# A Nanobody Against a Helical Face of a Bacillota Protein

The nanobody covered a surface formed mainly by two helical stretches of its target, a branched-chain amino acid ABC transporter substrate-binding protein from Bacillota. Aliphatic and aromatic side chains lay there among amides and charged groups.

Target sequence: MSIIETNKIDAMGISKDEEGLILMLADHLDWKNEPEHLTLLQDKINAYLGFIESNQHSDTYPNIVFEYYVIDVRFKYKATENCLKFFEAINTQLREFNIQVVKSED

Starting nanobody: QLQLVESGGGLVQAGGSMRLSCAASGTLGFAPIGWHRQAPGKQRELVARIVSSLTRYDDSVKGRFTISRDNTKNTVYLQMNSLKVEDTAVYYCAANVVLLLPDGVEVKDYWGQGTQVTVSS

Predicted structure:
């Protein structure tokens, strides 16, 4: 799935330590229009936060209480400096809820 | 420019209920929205905060106050139940906004003008 379908969770799984929920977000967009790309990413992350708040993961994991949540953004095209600044800003705001947004690039 | 406008304050008897509104005139993005209050002679304190749909409350108001957000109206509410005389204060709405600008990312703080809540015994 992709960032342009802002109402859907792309995938999720339980962390290796079994205490966290990993929510995966595939980002297939290039950075030619960085402001639009960051806006779409913001909207998708907001949808993921709504999923967390509403406990929709309990439909899949009904007997698990998670200690933390990770939104793992998997970029096809390497994240820009501004994307990293965006992540830093939102992570500062999300820390008190035991939620972080991370990037995956290999 | 983002503007925050509070409304809904006034006089209420102890034990009563009141709902405050904070209307935003611009894009909030990932803006945490908080309600703060300042009683006469005291420091301003955070009462409740909402980030997207996630909420946090000061211990003094847990179970009595509820913060919520209506995205269709771009408005954040503070429902205050079981009001006590010590809840008397000016209540301020504040946002810490992450701005996604053409040339970068910026964080700015915005405050409303405040609304008086007076709880009489």
């Amino acid at each position: 799935m992709s960032i342009i379908e802002t109402n859907k969770i792309d995938a999720m799984g339980i962390s290796k330590d079994e205490e966290g929920l990993i929510l995966m977000l595939a980002d297939h967009l290039d950075w030619k229009n960085e402001p639009e790309h960051l806006t779409l990413l913001q909207d998708k992350i907001n949808a993921y936060l709504g999923f967390i708040e509403s406990n929709q993961h309990s439909d899949t994991y009904p007997n698990i209480v998670f200690e933390y949540y990770v939104i793992d953004v998997r970029f096809k095209y390497k994240a820009t400096e501004n994307c990293l600044k965006f992540f830093e800003a939102i992570n500062t705001q999300l820390r008190e809820f035991n939620i972080q947004v991370v990037k995956s690039e290999d | 420019q983002l503007q925050l406008v509070e409304s809904g304050g006034g006089l209420v008897q102890a034990g009563g209920s009141m709902r405050l509104s904070c209307a935003a005139s611009g894009t909030l993005g990932f803006a945490p929205i908080g309600w703060h209050r300042q009683a006469p002679g005291k420091q301003r304190e955070l009462v409740a905060r909402i980030v997207s749909s996630l909420t946090r409350y000061d211990d003094s108001v847990k179970g009595r106050f509820t913060i919520s957000r209506d995205n269709t109206k771009n408005t954040v509410y503070l429902q205050m139940n079981s009001l006590k005389v010590e809840d008397t204060a000016v209540y301020y709405c504040a946002a810490n906004v992450v701005l996604l600008l053409p040339d970068g990312v910026e964080v700015k703080d915005y405050w409303g003008q405040g609304t008086q809540v007076t709880v009489s015994s």

Residues are numbered sequentially along each chain, without an antibody numbering scheme. At the outset, the binder's first recognition loop, CDR1, placed Phe30 against target Gln42, Asn46, Leu49 and Ile90. CDR2 covered target Glu53, Glu96 and Phe97, while CDR3 ran from target Gln93 past Phe86 to Leu38.

All structures and outcomes were computed predictions, and none was confirmed by experiment. Each round mutated the best design so far, the incumbent, and was judged against it.

## 1. Leu100→Ile

Leu100→Ile was a winner for predicted binding and became the incumbent. In CDR3, leucine had rested against target Leu38 and Phe86. Isoleucine kept Leu38 and exchanged Phe86 for Pro35 and Thr39, while binder Ser53 gained a hydrogen bond to target Glu53. The two side chains are isomers, so the advantage probably lay in shape, with a branch nearer the backbone better suiting this helix.

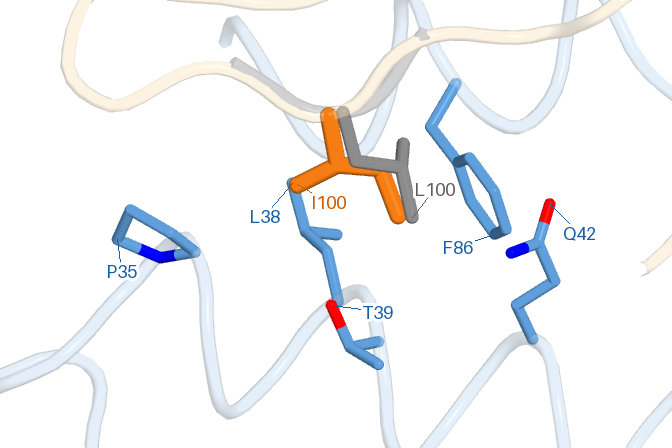
Leu100→Ile beside target Pro35, Leu38, Thr39 and Phe86, with the old side chain gray, the new one orange and target residues blue. In every panel, a dashed line is a polar contact in that particular model; only those that persist from model to model count as bonds in the text.

## 2. Val51→Ile/Ile100→Ser

In the mutant Val51→Ile/Ile100→Ser, modelled binding was greatly diminished, and the incumbent stood. Ile51 in CDR2 kept valine's contact with target Phe97 and added Gln93. Ser100, however, only grazed target Leu38, where isoleucine had fitted against Pro35, Leu38 and Thr39. A small polar residue covers such a patch poorly, making serine the likelier cause, although the two mutations were not separated.

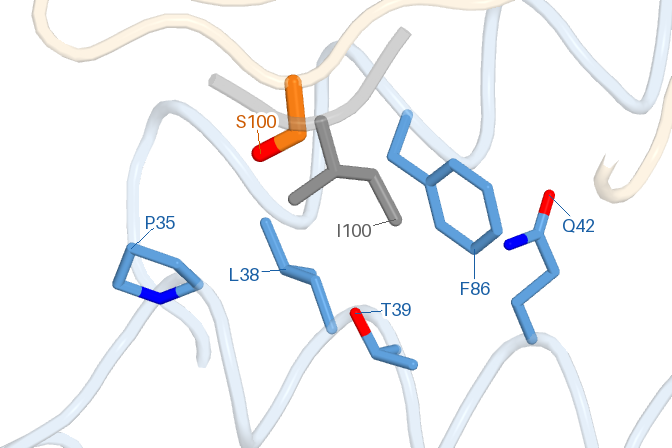
Ile100→Ser beside target Pro35, Leu38, Thr39 and Phe86.

## 3. Ser53→Val/Gly104→Thr

The variant Ser53→Val/Gly104→Thr showed a gain in computed affinity, and both mutations were carried forward. In CDR2, Val53 gave up serine's hydrogen bond to target Glu53 but still lay against that residue. In CDR3, Thr104 brushed target Asn82 as glycine had, and Lys85 as well.

Its neighbours also changed: binder Asp103 gained a backbone hydrogen bond to target Asn82, and binder Val105 met target Lys85. Threonine may have settled the loop, or valine may have suited the nonpolar stem of the glutamate, but neither could be credited alone.

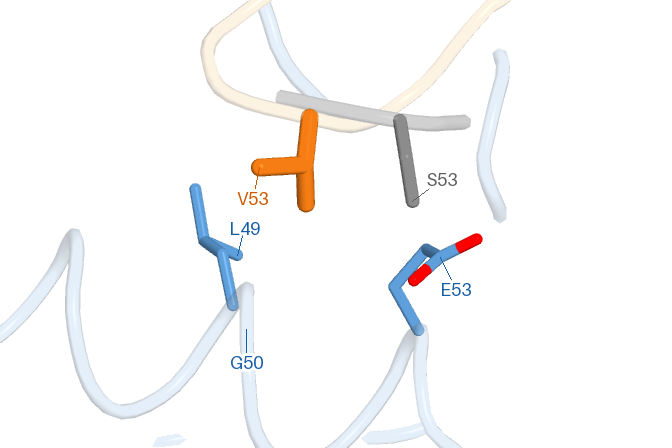
Ser53→Val beside target Leu49, Gly50 and Glu53.

## 4. Leu54→Ile

Leu54→Ile lost on predicted binding and was set aside. This CDR2 leucine had spanned target Leu49, Glu53 and Phe97, whereas isoleucine retained only Phe97. With size and hydrophobicity nearly unchanged, the result suggested that leucine's more distant fork was needed to bridge the two helices.

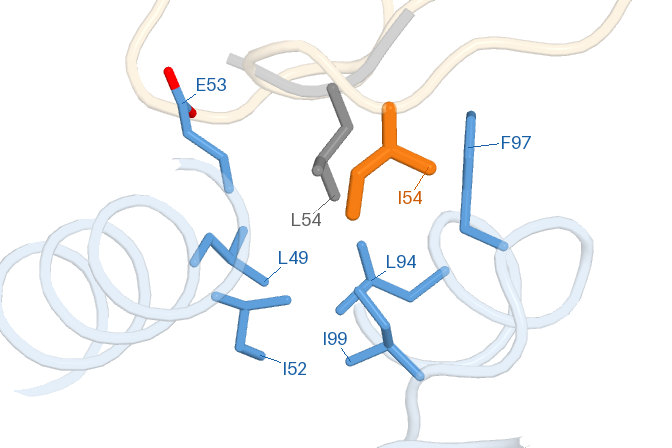
Leu54→Ile among target Leu49, Glu53, Phe97 and Ile99.

## 5. Ile100→Leu

The reversion Ile100→Leu weakened modelled binding, so isoleucine stayed. Isoleucine had engaged target Pro35 and Leu38, and leucine returned to Leu38 and Phe86. This agreed with round 1 and implied that contact with the aromatic ring did not make up for leaving the proline.

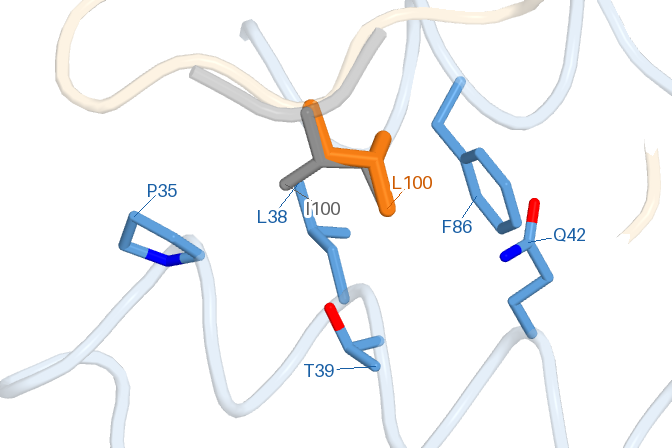
Ile100→Leu beside target Pro35, Leu38 and Phe86.

## 6. Ala31→Ser/Leu99→Tyr

Assessed against the target, Ala31→Ser/Leu99→Tyr gained predicted affinity and became the incumbent. Neither position 31 in CDR1 nor position 99 in CDR3 touched the target consistently, before or after mutation. Elsewhere, binder Asn96 lost a backbone hydrogen bond to target Gln93. The contacts did not explain the improvement or show which mutation mattered.

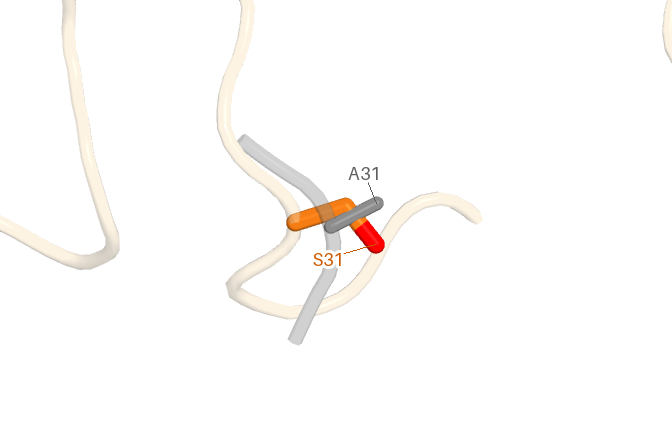
Ala31→Ser, with no target residue near enough to be drawn.

## 7. Phe30→Trp

Phe30→Trp was about neutral for predicted binding and was not adopted. In this incumbent the CDR1 phenylalanine leaned on target Asn46, and tryptophan did the same. The larger ring found no additional partner, which may explain why its extra surface brought no benefit.

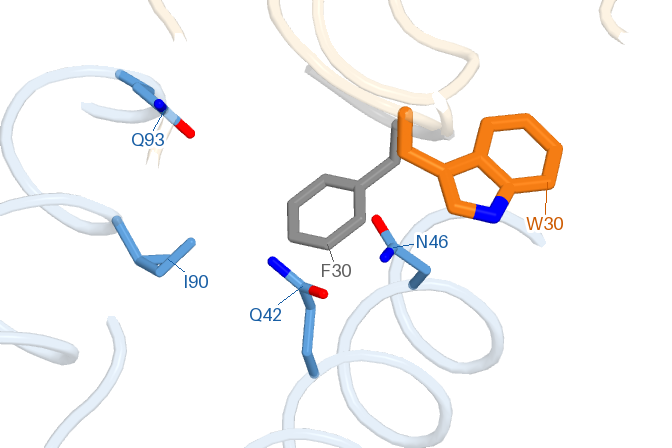
Phe30→Trp beside target Gln42, Asn46, Ile90 and Gln93.

## 8. Ile100→Leu/Pro102→Glu

The mutant Ile100→Leu/Pro102→Glu had diminished binding in the prediction and was dropped. Ile100 by now reached target Phe86 as well as Pro35 and Leu38, so leucine gave up Pro35 with nothing in return. Binder Val98 also lost its contact with target Phe86.

Like the proline it replaced, Glu102 only skimmed target Glu34 and Pro35. It may have loosened CDR3 or brought like charges together, but leucine alone had already produced a setback in round 5.

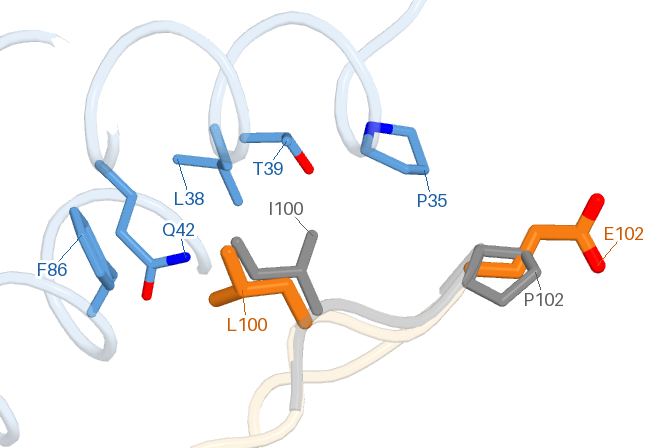
Ile100→Leu/Pro102→Glu with target Pro35, Leu38, Thr39 and Phe86.

## 9. Val53→Thr/Asp103→Ala

The variant Val53→Thr/Asp103→Ala suffered a large loss in computed affinity, leaving the incumbent in place. Valine had sat against target Glu53, but threonine made only glancing contact with Leu49, Gly50 and Glu53. Ala103 preserved the backbone hydrogen bond to target Asn82. The visible change was therefore at position 53, where exchanging a methyl for a hydroxyl may have weakened packing, although a cost from removing the aspartate could not be excluded.

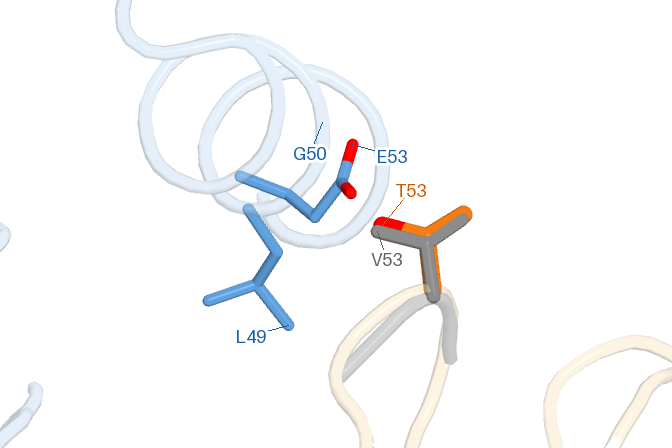
Val53→Thr beside target Leu49, Gly50 and Glu53.

## 10. Ser52→Arg/Val53→Ile

Ser52→Arg/Val53→Ile was a losing pair for predicted binding and was not kept. Like serine, Arg52 hydrogen-bonded to target Asn46. It left target Leu49, lay against Asn46 and Glu53, and formed a salt bridge with the latter. Ile53 kept valine's contact with Glu53 and added a backbone hydrogen bond.

Farther along CDR2, however, binder Arg56 lost its salt bridge with target Glu96. The bulkier pair may have shifted the loop, and new polar contacts do not always repay the cost of displacing water.

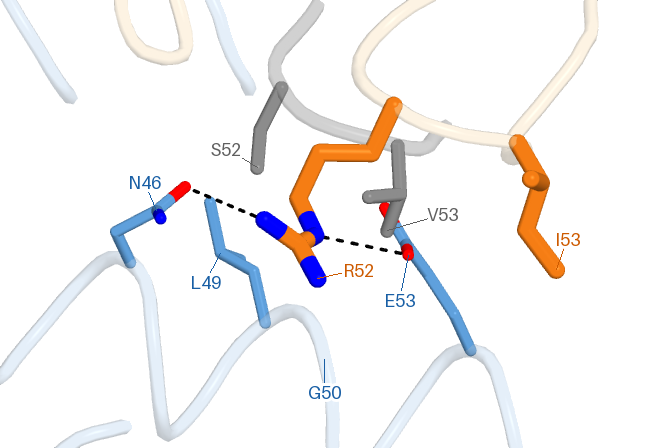
Ser52→Arg/Val53→Ile beside target Asn46, Leu49, Gly50 and Glu53.

## 11. Val107→Trp

With Val107→Trp, modelled binding fell sharply, and valine was retained. Tryptophan pressed against target Ala89, which this CDR3 valine had scarcely reached, and binder Phe30 gained contact with target Leu49 and Ile90. Meanwhile, packing was lost between binder Arg56 and target Glu96, and between binder Val98 and target Phe86. Changes across all three loops suggested that the large ring was accommodated by reseating the binder unfavorably.

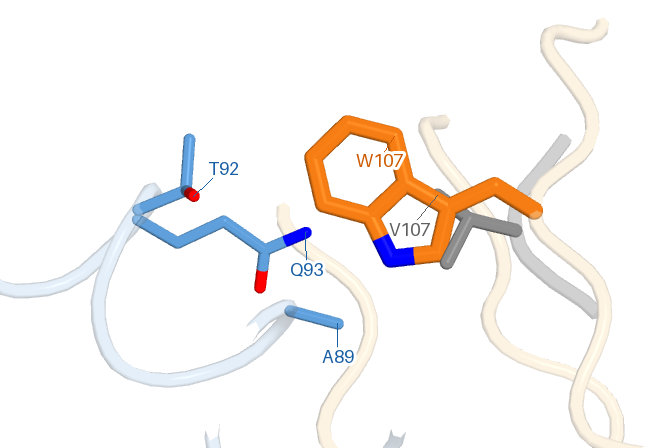
Val107→Trp beside target Ala89, Thr92 and Gln93.

## 12. Thr55→Asn/Asp103→Glu

The variant Thr55→Asn/Asp103→Glu showed essentially no change in predicted affinity, and the incumbent remained. Position 55 in CDR2 stayed at the fringe of target Phe97. Glu103 kept the backbone hydrogen bond to target Asn82, and binder Val53 gained contact with target Leu49. The bond to Asn82 had now persisted with aspartate, alanine and glutamate, as would be expected of an interaction that depended little on the side chain.

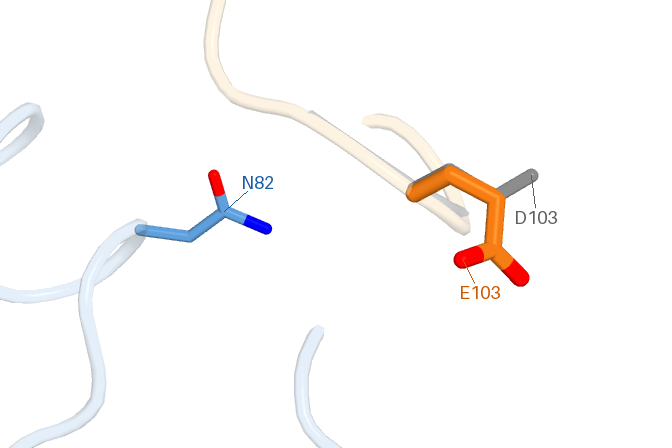
Asp103→Glu beside target Asn82.

## 13. Pro32→Ala

Pro32→Ala won on predicted binding and became the incumbent. This CDR1 proline had rested on target Gln93, and alanine kept that contact while adding a backbone hydrogen bond. Nearby, binder Phe30 gained packing against target Leu49, Ile90 and Gln93. Proline lacks an amide hydrogen and restricts the main chain, so its replacement plausibly both supplied a donor and let the aromatic ring settle between the helices.

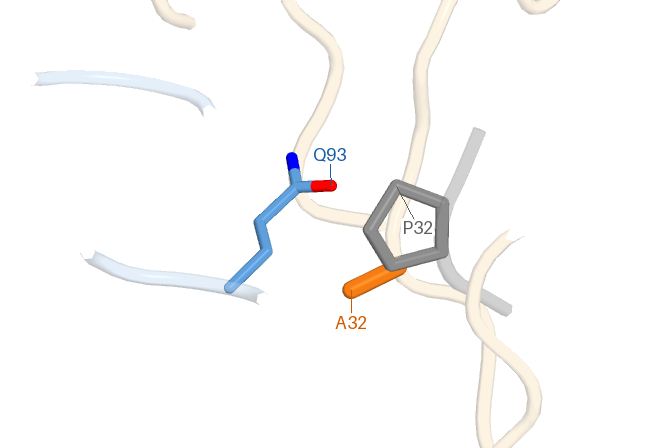
Pro32→Ala beside target Gln93.

## 14. Thr55→Ile

In the mutant Thr55→Ile, modelled binding was roughly preserved, and threonine stayed. Both side chains made only marginal contact with target Phe97. Added hydrophobic surface generally helps when it becomes buried, and this position seemed too peripheral to bury it.

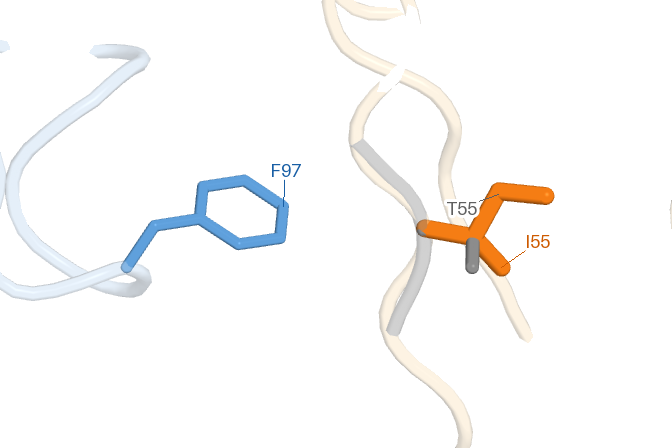
Thr55→Ile beside target Phe97.

## 15. Arg56→Asn/Asp103→Gly

Arg56→Asn/Asp103→Gly left computed affinity about level and was not carried forward. Arginine had lain along target Glu96 and Phe97, forming a salt bridge with the glutamate. Asparagine kept the Phe97 contact and offered Glu96 a hydrogen bond instead. Gly103 retained the backbone bond to target Asn82, while binder Ile100 gained target Gln42 and binder Val107 lost target Ala89. The salt bridge appeared replaceable, although opposing effects of the two mutations might have cancelled.

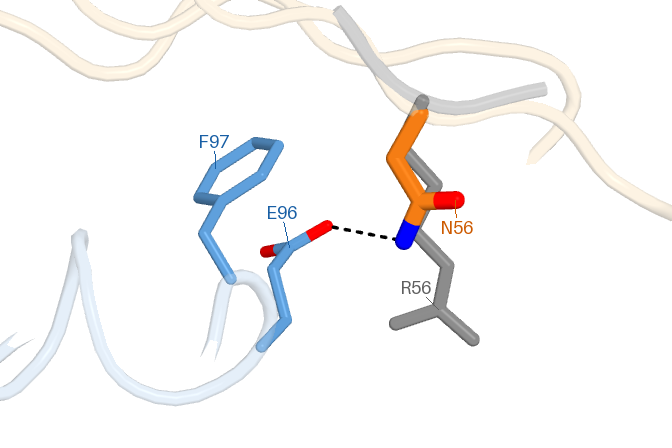
Arg56→Asn beside target Glu96 and Phe97.

## 16. Phe30→Trp/Thr55→Val

Phe30→Trp/Thr55→Val was close to neutral for predicted binding, and the incumbent held. Trp30 kept phenylalanine's contacts with target Gln42, Asn46, Leu49 and Ile90, added Ile45, and replaced packing against Gln93 with a hydrogen bond. Val55, like threonine, hardly met target Phe97.

Binder Leu54 gained target Leu49, but binder Ala32 lost its backbone bond to target Gln93, and binder Val107 lost target Ala89. The gains and losses apparently balanced.

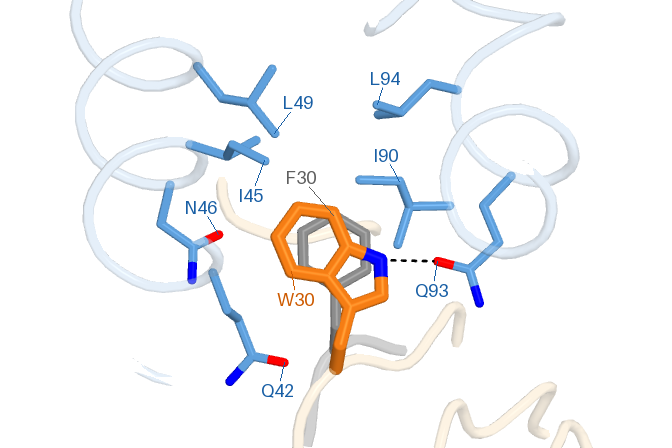
Phe30→Trp among target Gln42, Ile45, Asn46, Leu49, Ile90 and Gln93.

## The resulting design

The best design was the incumbent from round 13, which was predicted to bind far better than the start and had a confidently modelled interface. It carried Ala31→Ser/Pro32→Ala/Ser53→Val/Leu99→Tyr/Leu100→Ile/Gly104→Thr.

Final sequence: QLQLVESGGGLVQAGGSMRLSCAASGTLGFSAIGWHRQAPGKQRELVARIVSVLTRYDDSVKGRFTISRDNTKNTVYLQMNSLKVEDTAVYYCAANVVYILPDTVEVKDYWGQGTQVTVSS

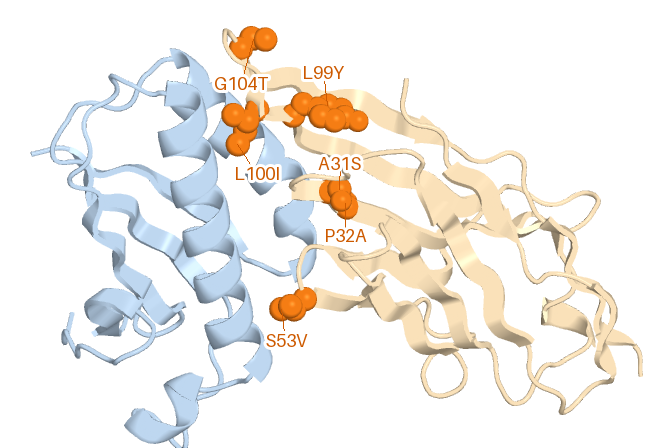
The final complex, with the target pale blue, the binder pale orange and side chains that differ from the start as orange spheres.

## What this target wants from a binder

The predictions favored nonpolar side chains of particular shapes. Binder position 100 preferred isoleucine against target Pro35, Leu38 and Phe86, whereas position 54 preferred leucine against target Glu53, Phe97 and Ile99. An aromatic ring at binder position 30 bridged the helices, with tryptophan offering no advantage over phenylalanine. Alanine at 32 allowed a backbone bond to target Gln93. Valine at 53 accompanied the better designs, although it was never tested alone.

Polar contacts completed the modelled interface: binder Arg49 and Arg56 paired with target Glu96, binder Ser52 with target Asn46, binder Asn96 with target Gln93, and binder position 103, through a backbone bond, with target Asn82. Binder valines 98, 105 and 107 covered the helix around target Phe86 and Ala89. Binder position 55 was tolerant, and asparagine sufficed at 56 in one pairing.

The predictions disfavored swapping leucine and isoleucine at binder positions 54 or 100, proline at 32 and, strongly, tryptophan at 107. On the less certain evidence of paired mutations, they also argued against serine at 100, threonine at 53, and enlarging 52 and 53 together.